User: The target is a winged helix-turn-helix domain-containing protein from Lactobacillaceae.

Target sequence: MIDYKTLKHSENGMPTWDAFLGPMLKIATTKDEWIGRELDEAVVKEINLPEELANLRYASKYHDLVAINRAGWALSDLKLAGLLVSSRRSIYKISDSGKKILNKYGLNITRELVHSHTLSINENFKR

Starting minibinder: MSLLSKIEEVLEQGGDSETKKTKIMILLRKYRYSASDDEIDDDAFDKLQSQIRYLMRKYGLNLFD

Co-folded model of the target and the binder:
């Protein structure tokens, strides 16, 4: 169980979208495959937010839960970096690169680390 | 050119849905990396992602899938 108070957070105490990167990669290892929305939900559950943050929603017409939405942006970033891979729509699993990054950095996975990894993959692929 | 205009331009191109989705996710990544953490929390961001979701759905794409 991860203490949400130790995560990078905005002024209202909600973990930032990039605070979900490490926890998401770790939770992704607990099954062979994940439905993406279910992975988002599992990660948010693992950080055990207080009720007011867990129930916070955006005001717009979709009324998304803010925490689930932030986890979704972390998933998108991990997919672009190849740390999660998708064999078919809405189905994700951790890649070998994702396992190596998790083993090396634990939960301390920053957006700068993920961005650096994304660039290295693109450069190697182009040339 | 605005973020919404760039996304609409991608959606109007020919080509497969997976390629379009990837291009859009890259545009959104650039936005997230340039925005402050507080900008992500405000009403303007909520409106923006709602507009993007609506626009993408018109072309048969979902923001999170």
């Amino acid at each position: 169980m991860i203490d949400y108070k130790t995560l990078k957070h905005s002024e209202n105490g909600m973990p930032t979208w990039d605070a979900f990167l490490g926890p998401m990669l770790k939770i992704a290892t607990t099954k062979d495959e994940w439905i993406g929305r279910e992975l988002d939900e599992a990660v948010v559950k693992e950080i055990n937010l207080p009720e007011e943050l867990a129930n916070l929603r955006y005001a717009s017409k979709y009324h998304d839960l803010v925490a689930i939405n932030r986890a979704g942006w972390a998933l998108s970033d991990l997919k672009l970096a190849g740390l999660l891979v998708s064999s078919r729509r809405s189905i994700y699993k951790i890649s070998d690169s994702g396992k190596k990054i998790l083993n090396k950095y634990g939960l301390n996975i920053t957006r700068e680390l993920v961005h650096s990894h994304t660039l290295s993959i693109n450069e190697n692929f182009k040339r | 050119m605005s973020l919404l205009s760039k996304i609409e331009e991608v959606l109007e191109q020919g080509g497969d849905s997976e390629t379009k989705k990837t291009k859009i996710m890259i545009l959104l990544r650039k936005y997230r990396y340039s925005a402050s953490d507080d900008e992500i929390d405000d009403d303007a961001f909520d409106k923006l992602q709602s507009q993007i979701r609506y626009l993408m759905r018109k072309y048969g794409l979902n923001l999170f899938d």

Expert: Every structure and binding effect discussed here is predicted by computation, not measured.

User: I only have budget for variants predicted to improve binding. Does Y54F with R57M qualify? In the binder's third helix, Tyr54 grazes target Lys61 and Tyr62, and Arg57 grazes Tyr62.

Expert: It doesn't; predicted binding drops sharply, and the binder cannot be placed reliably. Such light contacts don't explain so large a loss. The starting design remains the incumbent.

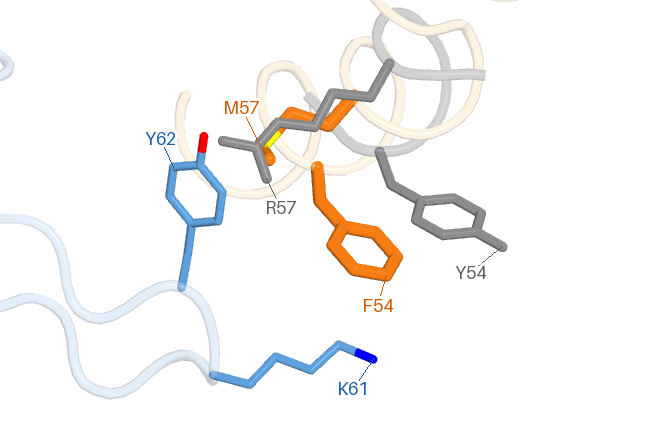
Y54F and R57M near target Lys61 and Tyr62, with old side chains gray, new ones orange and target residues blue. These views use one predicted model apiece and draw its polar contacts as dashes; a bond that most other predictions lack is treated as absent in the text.

User: Thr22, in the binder's second helix, just brushes target Leu80. Can T22D out-bind the incumbent in the predictions?

Expert: No, it falls far short, with no trustworthy model of the complex. A charge beside a leucine may be costly, since aspartate gives up water there without gaining a partner.

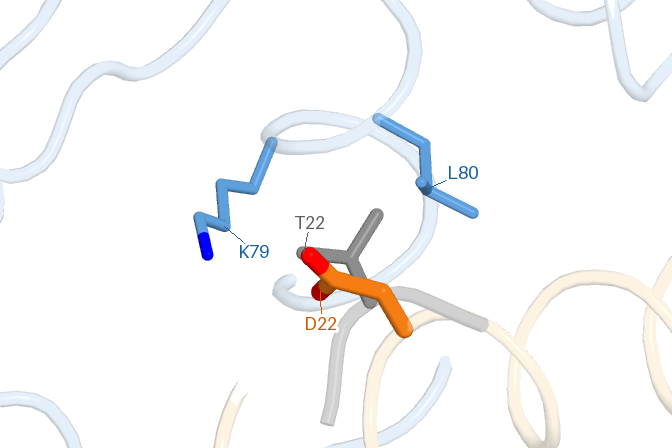
T22D near target Lys79 and Leu80.

User: Binder Arg32, also in the second helix, lies against target Trp17 and Trp73 and forms a salt bridge with Asp77. My colleague thinks R32L is predicted to bind more poorly. Is that true?

Expert: No, it is predicted to bind much more strongly and becomes the incumbent. Leu32 keeps both tryptophan contacts and adds a backbone hydrogen bond to Trp17. A compact hydrophobic side chain probably suits these rings better than a charged one, even at the cost of a salt bridge.

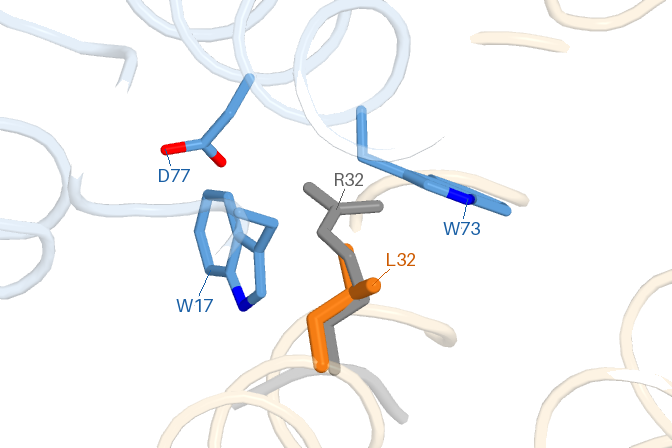
R32L with target Trp17, Trp73 and Asp77.

User: Would L28V with R29Y change predicted binding? Binder Leu28 touches target Trp73, while binder Arg29 pairs with target Asp77 and hydrogen-bonds to His115 and Thr118.

Expert: Yes, it is predicted to be much weaker. Val28 still reaches Trp73, and Tyr29 spreads across target Trp17, Trp73, Ser76, Asp77, Leu80 and Phe125 as the binder repositions. That broad contact may not repay the lost polar network, though either mutation could be responsible.

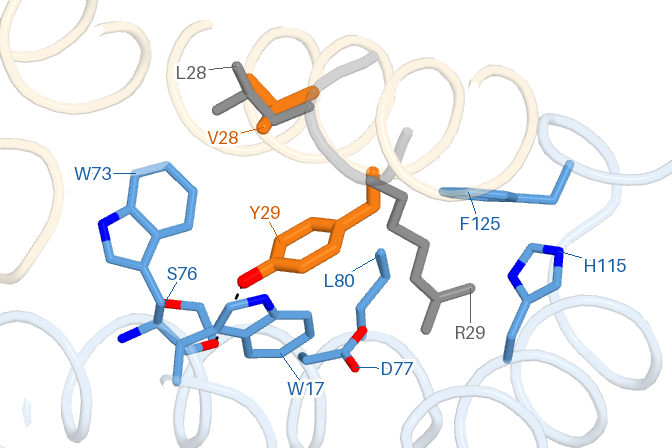
R29Y and L28V with target Trp17, Trp73, Asp77, His115 and neighbours.

User: Binder Glu18 forms a salt bridge with target Lys79. The binder's terminal Asp65 rests on target Arg89 and makes a backbone hydrogen bond with Ser90. Does E18I with D65E earn a place in my budget?

Expert: It doesn't; predicted binding goes down steeply. Ile18 finds no lasting partner, and Glu65 pairs with Arg89 but loses Ser90. Polar anchors in two separate places are given up, and either loss might matter.

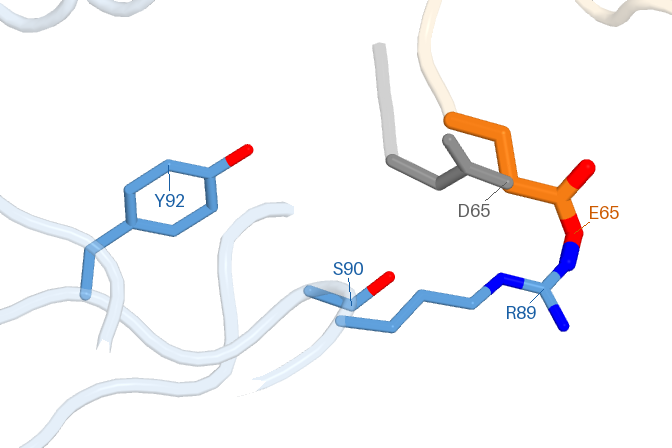
D65E with target Arg89, Ser90 and Tyr92.

User: Asp46, in the binder's third helix, sits against target Tyr58 and hydrogen-bonds to Ser60 and the backbone of Ala59 and Ser60. Is D46Y expected to out-bind the incumbent?

Expert: No, it is expected to fall well short. Tyr46 reaches further, to target Tyr62, Asp64 and Asn69, but trades those hydrogen bonds for one to Asp64. This target loop seems to prefer a small carboxylate to a bulky ring.

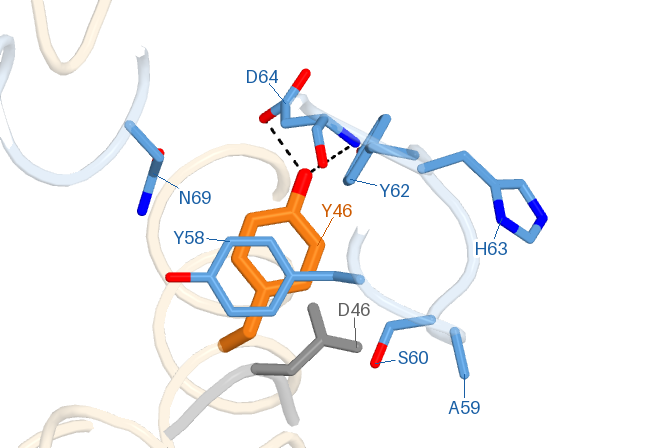
D46Y with target Tyr58, Ala59, Ser60, Asp64 and neighbours.

User: Binder Met25 touches target Trp73 and Ser76. Binder Tyr33 touches target Trp17 and Arg111, hydrogen-bonding to the latter. Is my colleague right that M25L with Y33F weakens predicted binding?

Expert: Yes, and by a large margin. Leu25 exchanges Trp73 for target Leu80, and Phe33 retains only Trp17. Branched leucine may lack methionine's flexible reach, but the pair doesn't separate that from the lost Arg111 bonds.

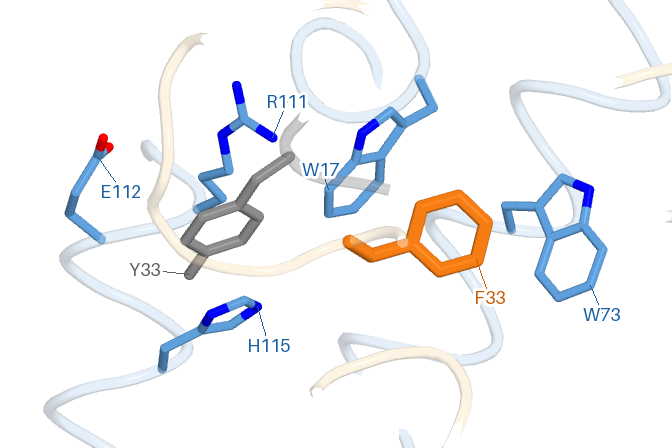
Y33F with target Trp17, Arg111, His115 and neighbours.

User: Would R29L with Q49E make any predicted difference? Binder Arg29 holds target Asp77, His115 and Thr118, and binder Gln49 hydrogen-bonds to target Asn69 and Trp73.

Expert: Yes, modelled binding is far weaker. Leu29 touches Asp77 and target Leu80 but cannot form a salt bridge. Glu49 keeps the Asn69 bond while bringing negative charge near target Asp64. Both changes plausibly worsen the electrostatic match.

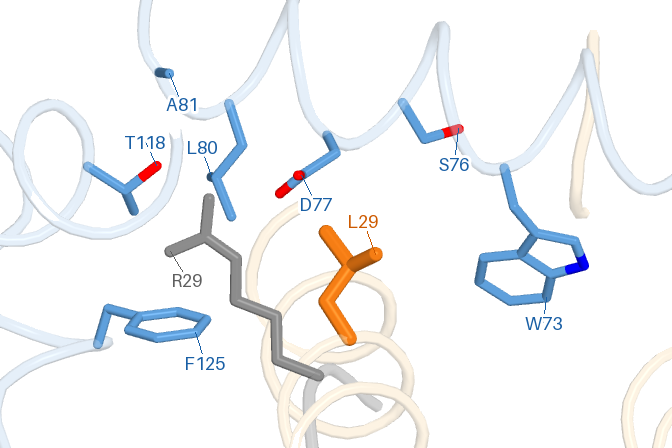
R29L with target Asp77, Leu80, Thr118 and neighbours.

User: Asp37, in the loop after the binder's second helix, forms salt bridges with target Lys8 and Arg111. Does D37E qualify as a predicted improvement?

Expert: It doesn't; computed binding goes down a long way. Glu37 keeps Arg111 but loses Lys8, and binder Arg29 loses its hydrogen bond to target His115. The charge is unchanged, so the extra length may be unsettling neighbouring contacts.

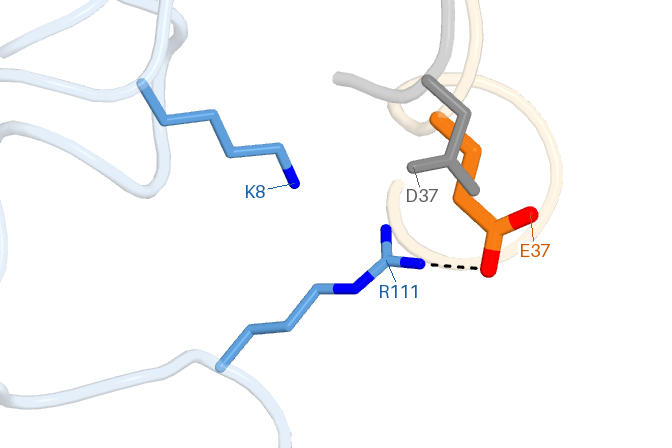
D37E with target Lys8 and Arg111.

User: Can Y33F with D37T beat the incumbent's predicted binding? Binder Tyr33 contacts target Trp17 and Arg111, and binder Asp37 bridges to target Lys8 and Arg111.

Expert: Yes, it can, and this variant is the new incumbent. The binder settles differently, with Phe33 against target Arg111, Glu112 and His115, and Thr37 making no persistent contact. Binder Met25 gains target Asp77 and Leu80. Giving up the loop's salt bridges may allow a better seating. Y33F also appeared in a losing pair, so its value may depend on its partner.

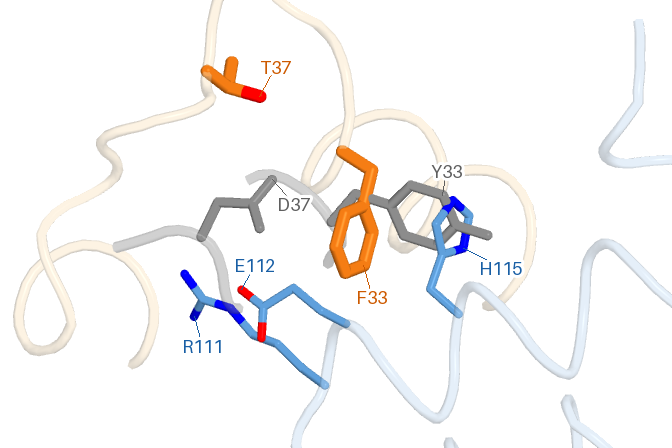
Y33F and D37T with target Arg111, Glu112 and His115, the old binder superimposed on the new pose.

User: Binder Met25 now spans target Trp73, Ser76, Asp77 and Leu80. Binder Asp46 hydrogen-bonds to target Tyr58 and pairs with Arg70. My colleague expects M25L with D46N to bind more poorly. Do the predictions agree?

Expert: They do, and the predicted loss is large. The binder moves, Leu25 keeps only Ser76 and Leu80, and neutral Asn46 bonds to target Ser60 but loses the salt bridge. Leucine again misses Trp73, although the missing charge could matter just as much.

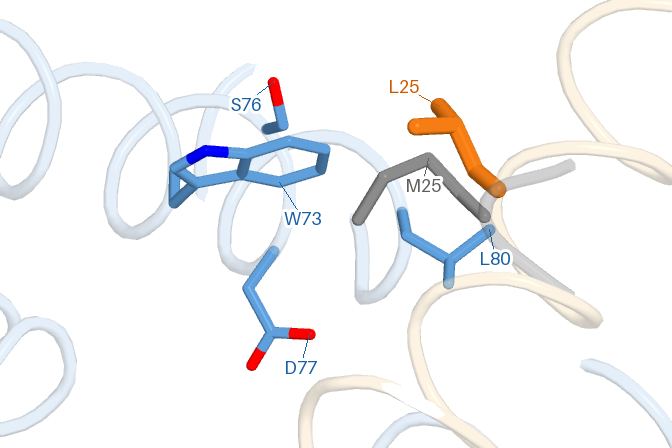
M25L with target Trp73, Ser76, Asp77 and Leu80.

User: With binder Asp46 now holding target Tyr58 and Arg70, would D46Y alone bind any differently from this incumbent in the model?

Expert: Yes, it is modelled to bind much more weakly. Tyr46 lies along target Tyr58, Ser60, Asp64 and Asn69 and hydrogen-bonds to Asp64, while the Arg70 bridge disappears and the binder shifts. Tyrosine has now lost in both settings, suggesting that extra surface cannot replace aspartate's polar bonds.

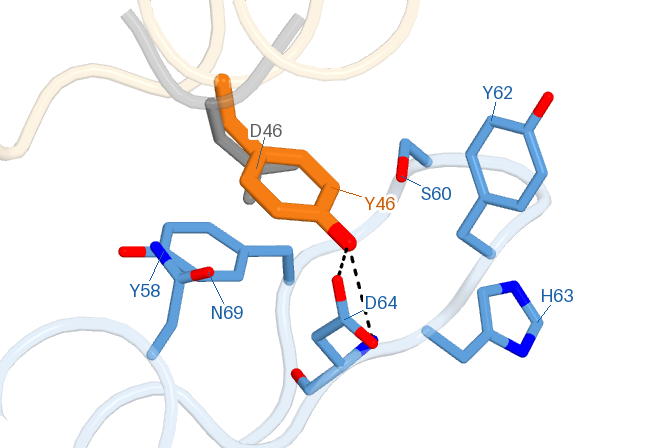
D46Y with target Tyr58, Ser60, Asp64, Asn69 and neighbours, the old binder overlaid on the new pose.

User: In the binder's third helix, Ser50 hardly reaches target Tyr58, while Tyr54 leans on target Lys61 and Tyr62. Does S50V with Y54D qualify for my budget?

Expert: It qualifies; predicted binding goes up, and both mutations are carried forward. Val50 sits against Tyr58, where a small hydrophobic side chain should suit the ring. Asp54 still touches Tyr62 but lies near the like-charged target Asp64. Valine is the easier gain to rationalize, though neither mutation is tested alone.

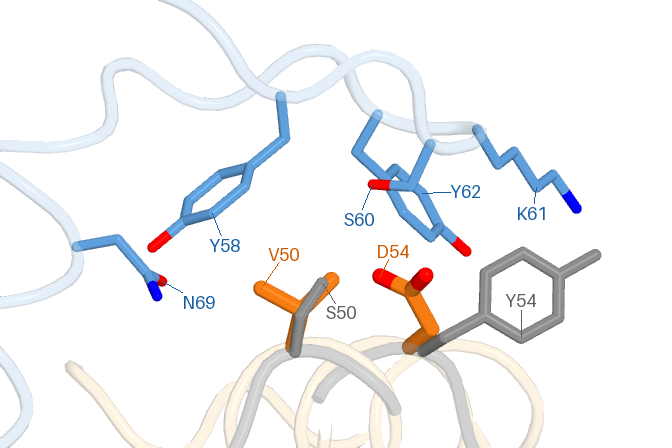
Y54D and S50V with target Tyr58, Lys61, Tyr62 and neighbours.

User: Binder Lys58, further along that helix, only skims target Tyr62. Can K58S out-bind the incumbent in the predictions?

Expert: No, it roughly ties, so the incumbent stays. Ser58 skims Tyr62 too, suggesting that this peripheral position contributes little.

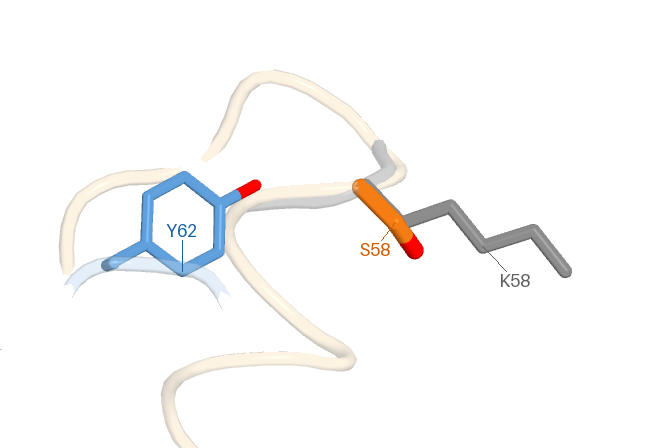
K58S near target Tyr62.

User: Binder Arg57 touches target Tyr62 and pairs with Asp64. Phe64, in the binder's tail, rests on target Asn69, Gly72 and Trp73. Is R57M with F64T predicted to bind worse, as my colleague suspects?

Expert: Yes, predicted binding is weaker. Met57 keeps Tyr62 but loses the salt bridge. Thr64 leaves Trp73, touching target Gly36, Gly72 and Leu75 and hydrogen-bonding to Asp40. Either the lost charge pair or the lost aromatic contact could account for it.

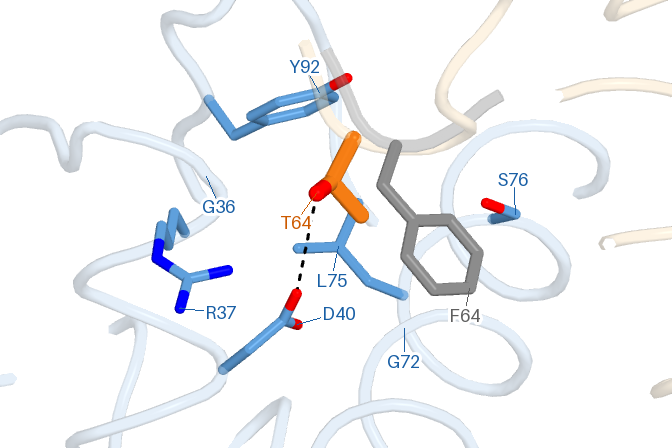
F64T with target Gly36, Asp40, Gly72, Leu75 and neighbours.

User: Would R29L with D65Q alter predicted binding? Binder Arg29 pairs with target Asp77, bonds to His115 and Thr118, and touches Leu80 and Phe125. Binder Asp65 pairs with target Arg89 and makes a backbone bond with Tyr92.

Expert: Yes, it is predicted to bind more weakly. Leu29 touches Leu80, His115, Thr118 and Phe125 without arginine's polar bonds, and Gln65 makes backbone bonds with target Ser90 instead. Each mutation removes a salt bridge, which probably contributes to the decline.

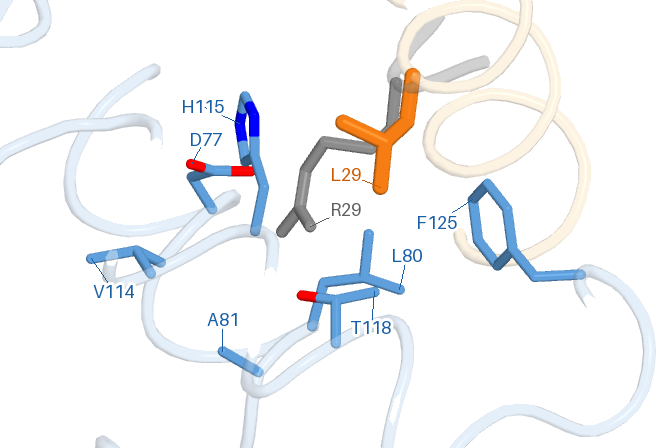
R29L with target Asp77, Leu80, His115, Thr118, Phe125 and neighbours.

User: Binder Asp43 lightly touches target Ser10, Glu11 and Arg70, and binder Gln49 lies against target Trp17 and Trp73. Is D43K with Q49F worth my budget?

Expert: It isn't; predicted binding falls heavily. Lys43 has no stable partner, and Phe49 touches the same tryptophans. Binder Asp42 loses its salt bridge to target Lys8. The charge reversal or the bulkier ring may disturb the fit, but the contacts don't settle which.

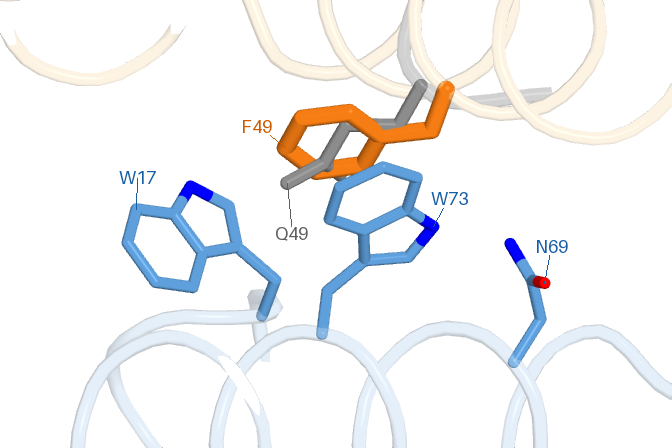
Q49F with target Trp17, Asn69 and Trp73.

User: Phe45, in the binder's third helix, rests against target Trp17. Can F45H out-bind the incumbent, as modelled?

Expert: No, the prediction is about level, and the incumbent stands. His45 keeps that contact and hydrogen-bonds to Trp17 and target Arg111, while binder Leu32 loses Arg111 and binder Met25 loses target Asp77. The gains and losses may cancel.

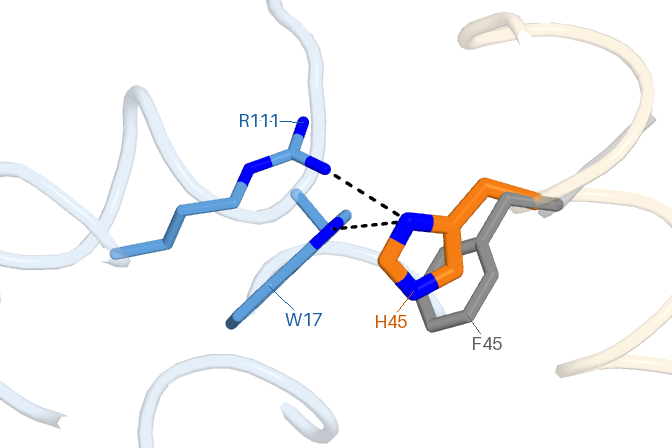
F45H with target Trp17 and Arg111.

User: Which design comes out best overall?

Expert: The incumbent carrying R32L, Y33F, D37T, S50V and Y54D. It has a confidently modelled interface and is predicted to bind far better than the starting design.

Final sequence: MSLLSKIEEVLEQGGDSETKKTKIMILLRKYLFSASTDEIDDDAFDKLQVQIRDLMRKYGLNLFD

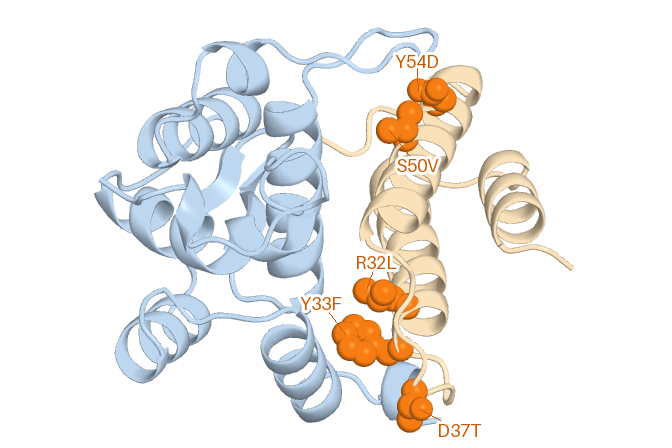
The whole final complex, with the target pale blue, the binder pale orange and side chains that differ from the start as orange spheres.

User: What does this target want from a binder?

Expert: The predictions favor hydrophobic cover for target Trp17 and Trp73, supported by well-placed charges. Leucine at binder position 32, beside Trp17, is the one gain traced to a single mutation. Binder Met25, Leu28 and Phe64 cover Trp73, Phe33 lies along the target helix bearing Arg111 and His115, and Val50 meets target Tyr58. Binder position 45 accepts either ring tried, and position 58 takes lysine or serine.

Among the charges, the clearest preference is for binder Asp46, near target Tyr58 and Arg70. The predictions also favor keeping binder Arg29 against target Asp77, Arg57 against target Asp64, Glu18 against target Lys79 and Asp65 against target Arg89, though these were only changed in pairs.

They argue against aspartate at binder position 22, glutamate at 37 and tyrosine at 46, and less directly against leucine at 25 or a replacement for Gln49. Salt bridges need judging individually, since those from binder Arg32 and Asp37 were both given up as predicted binding improved.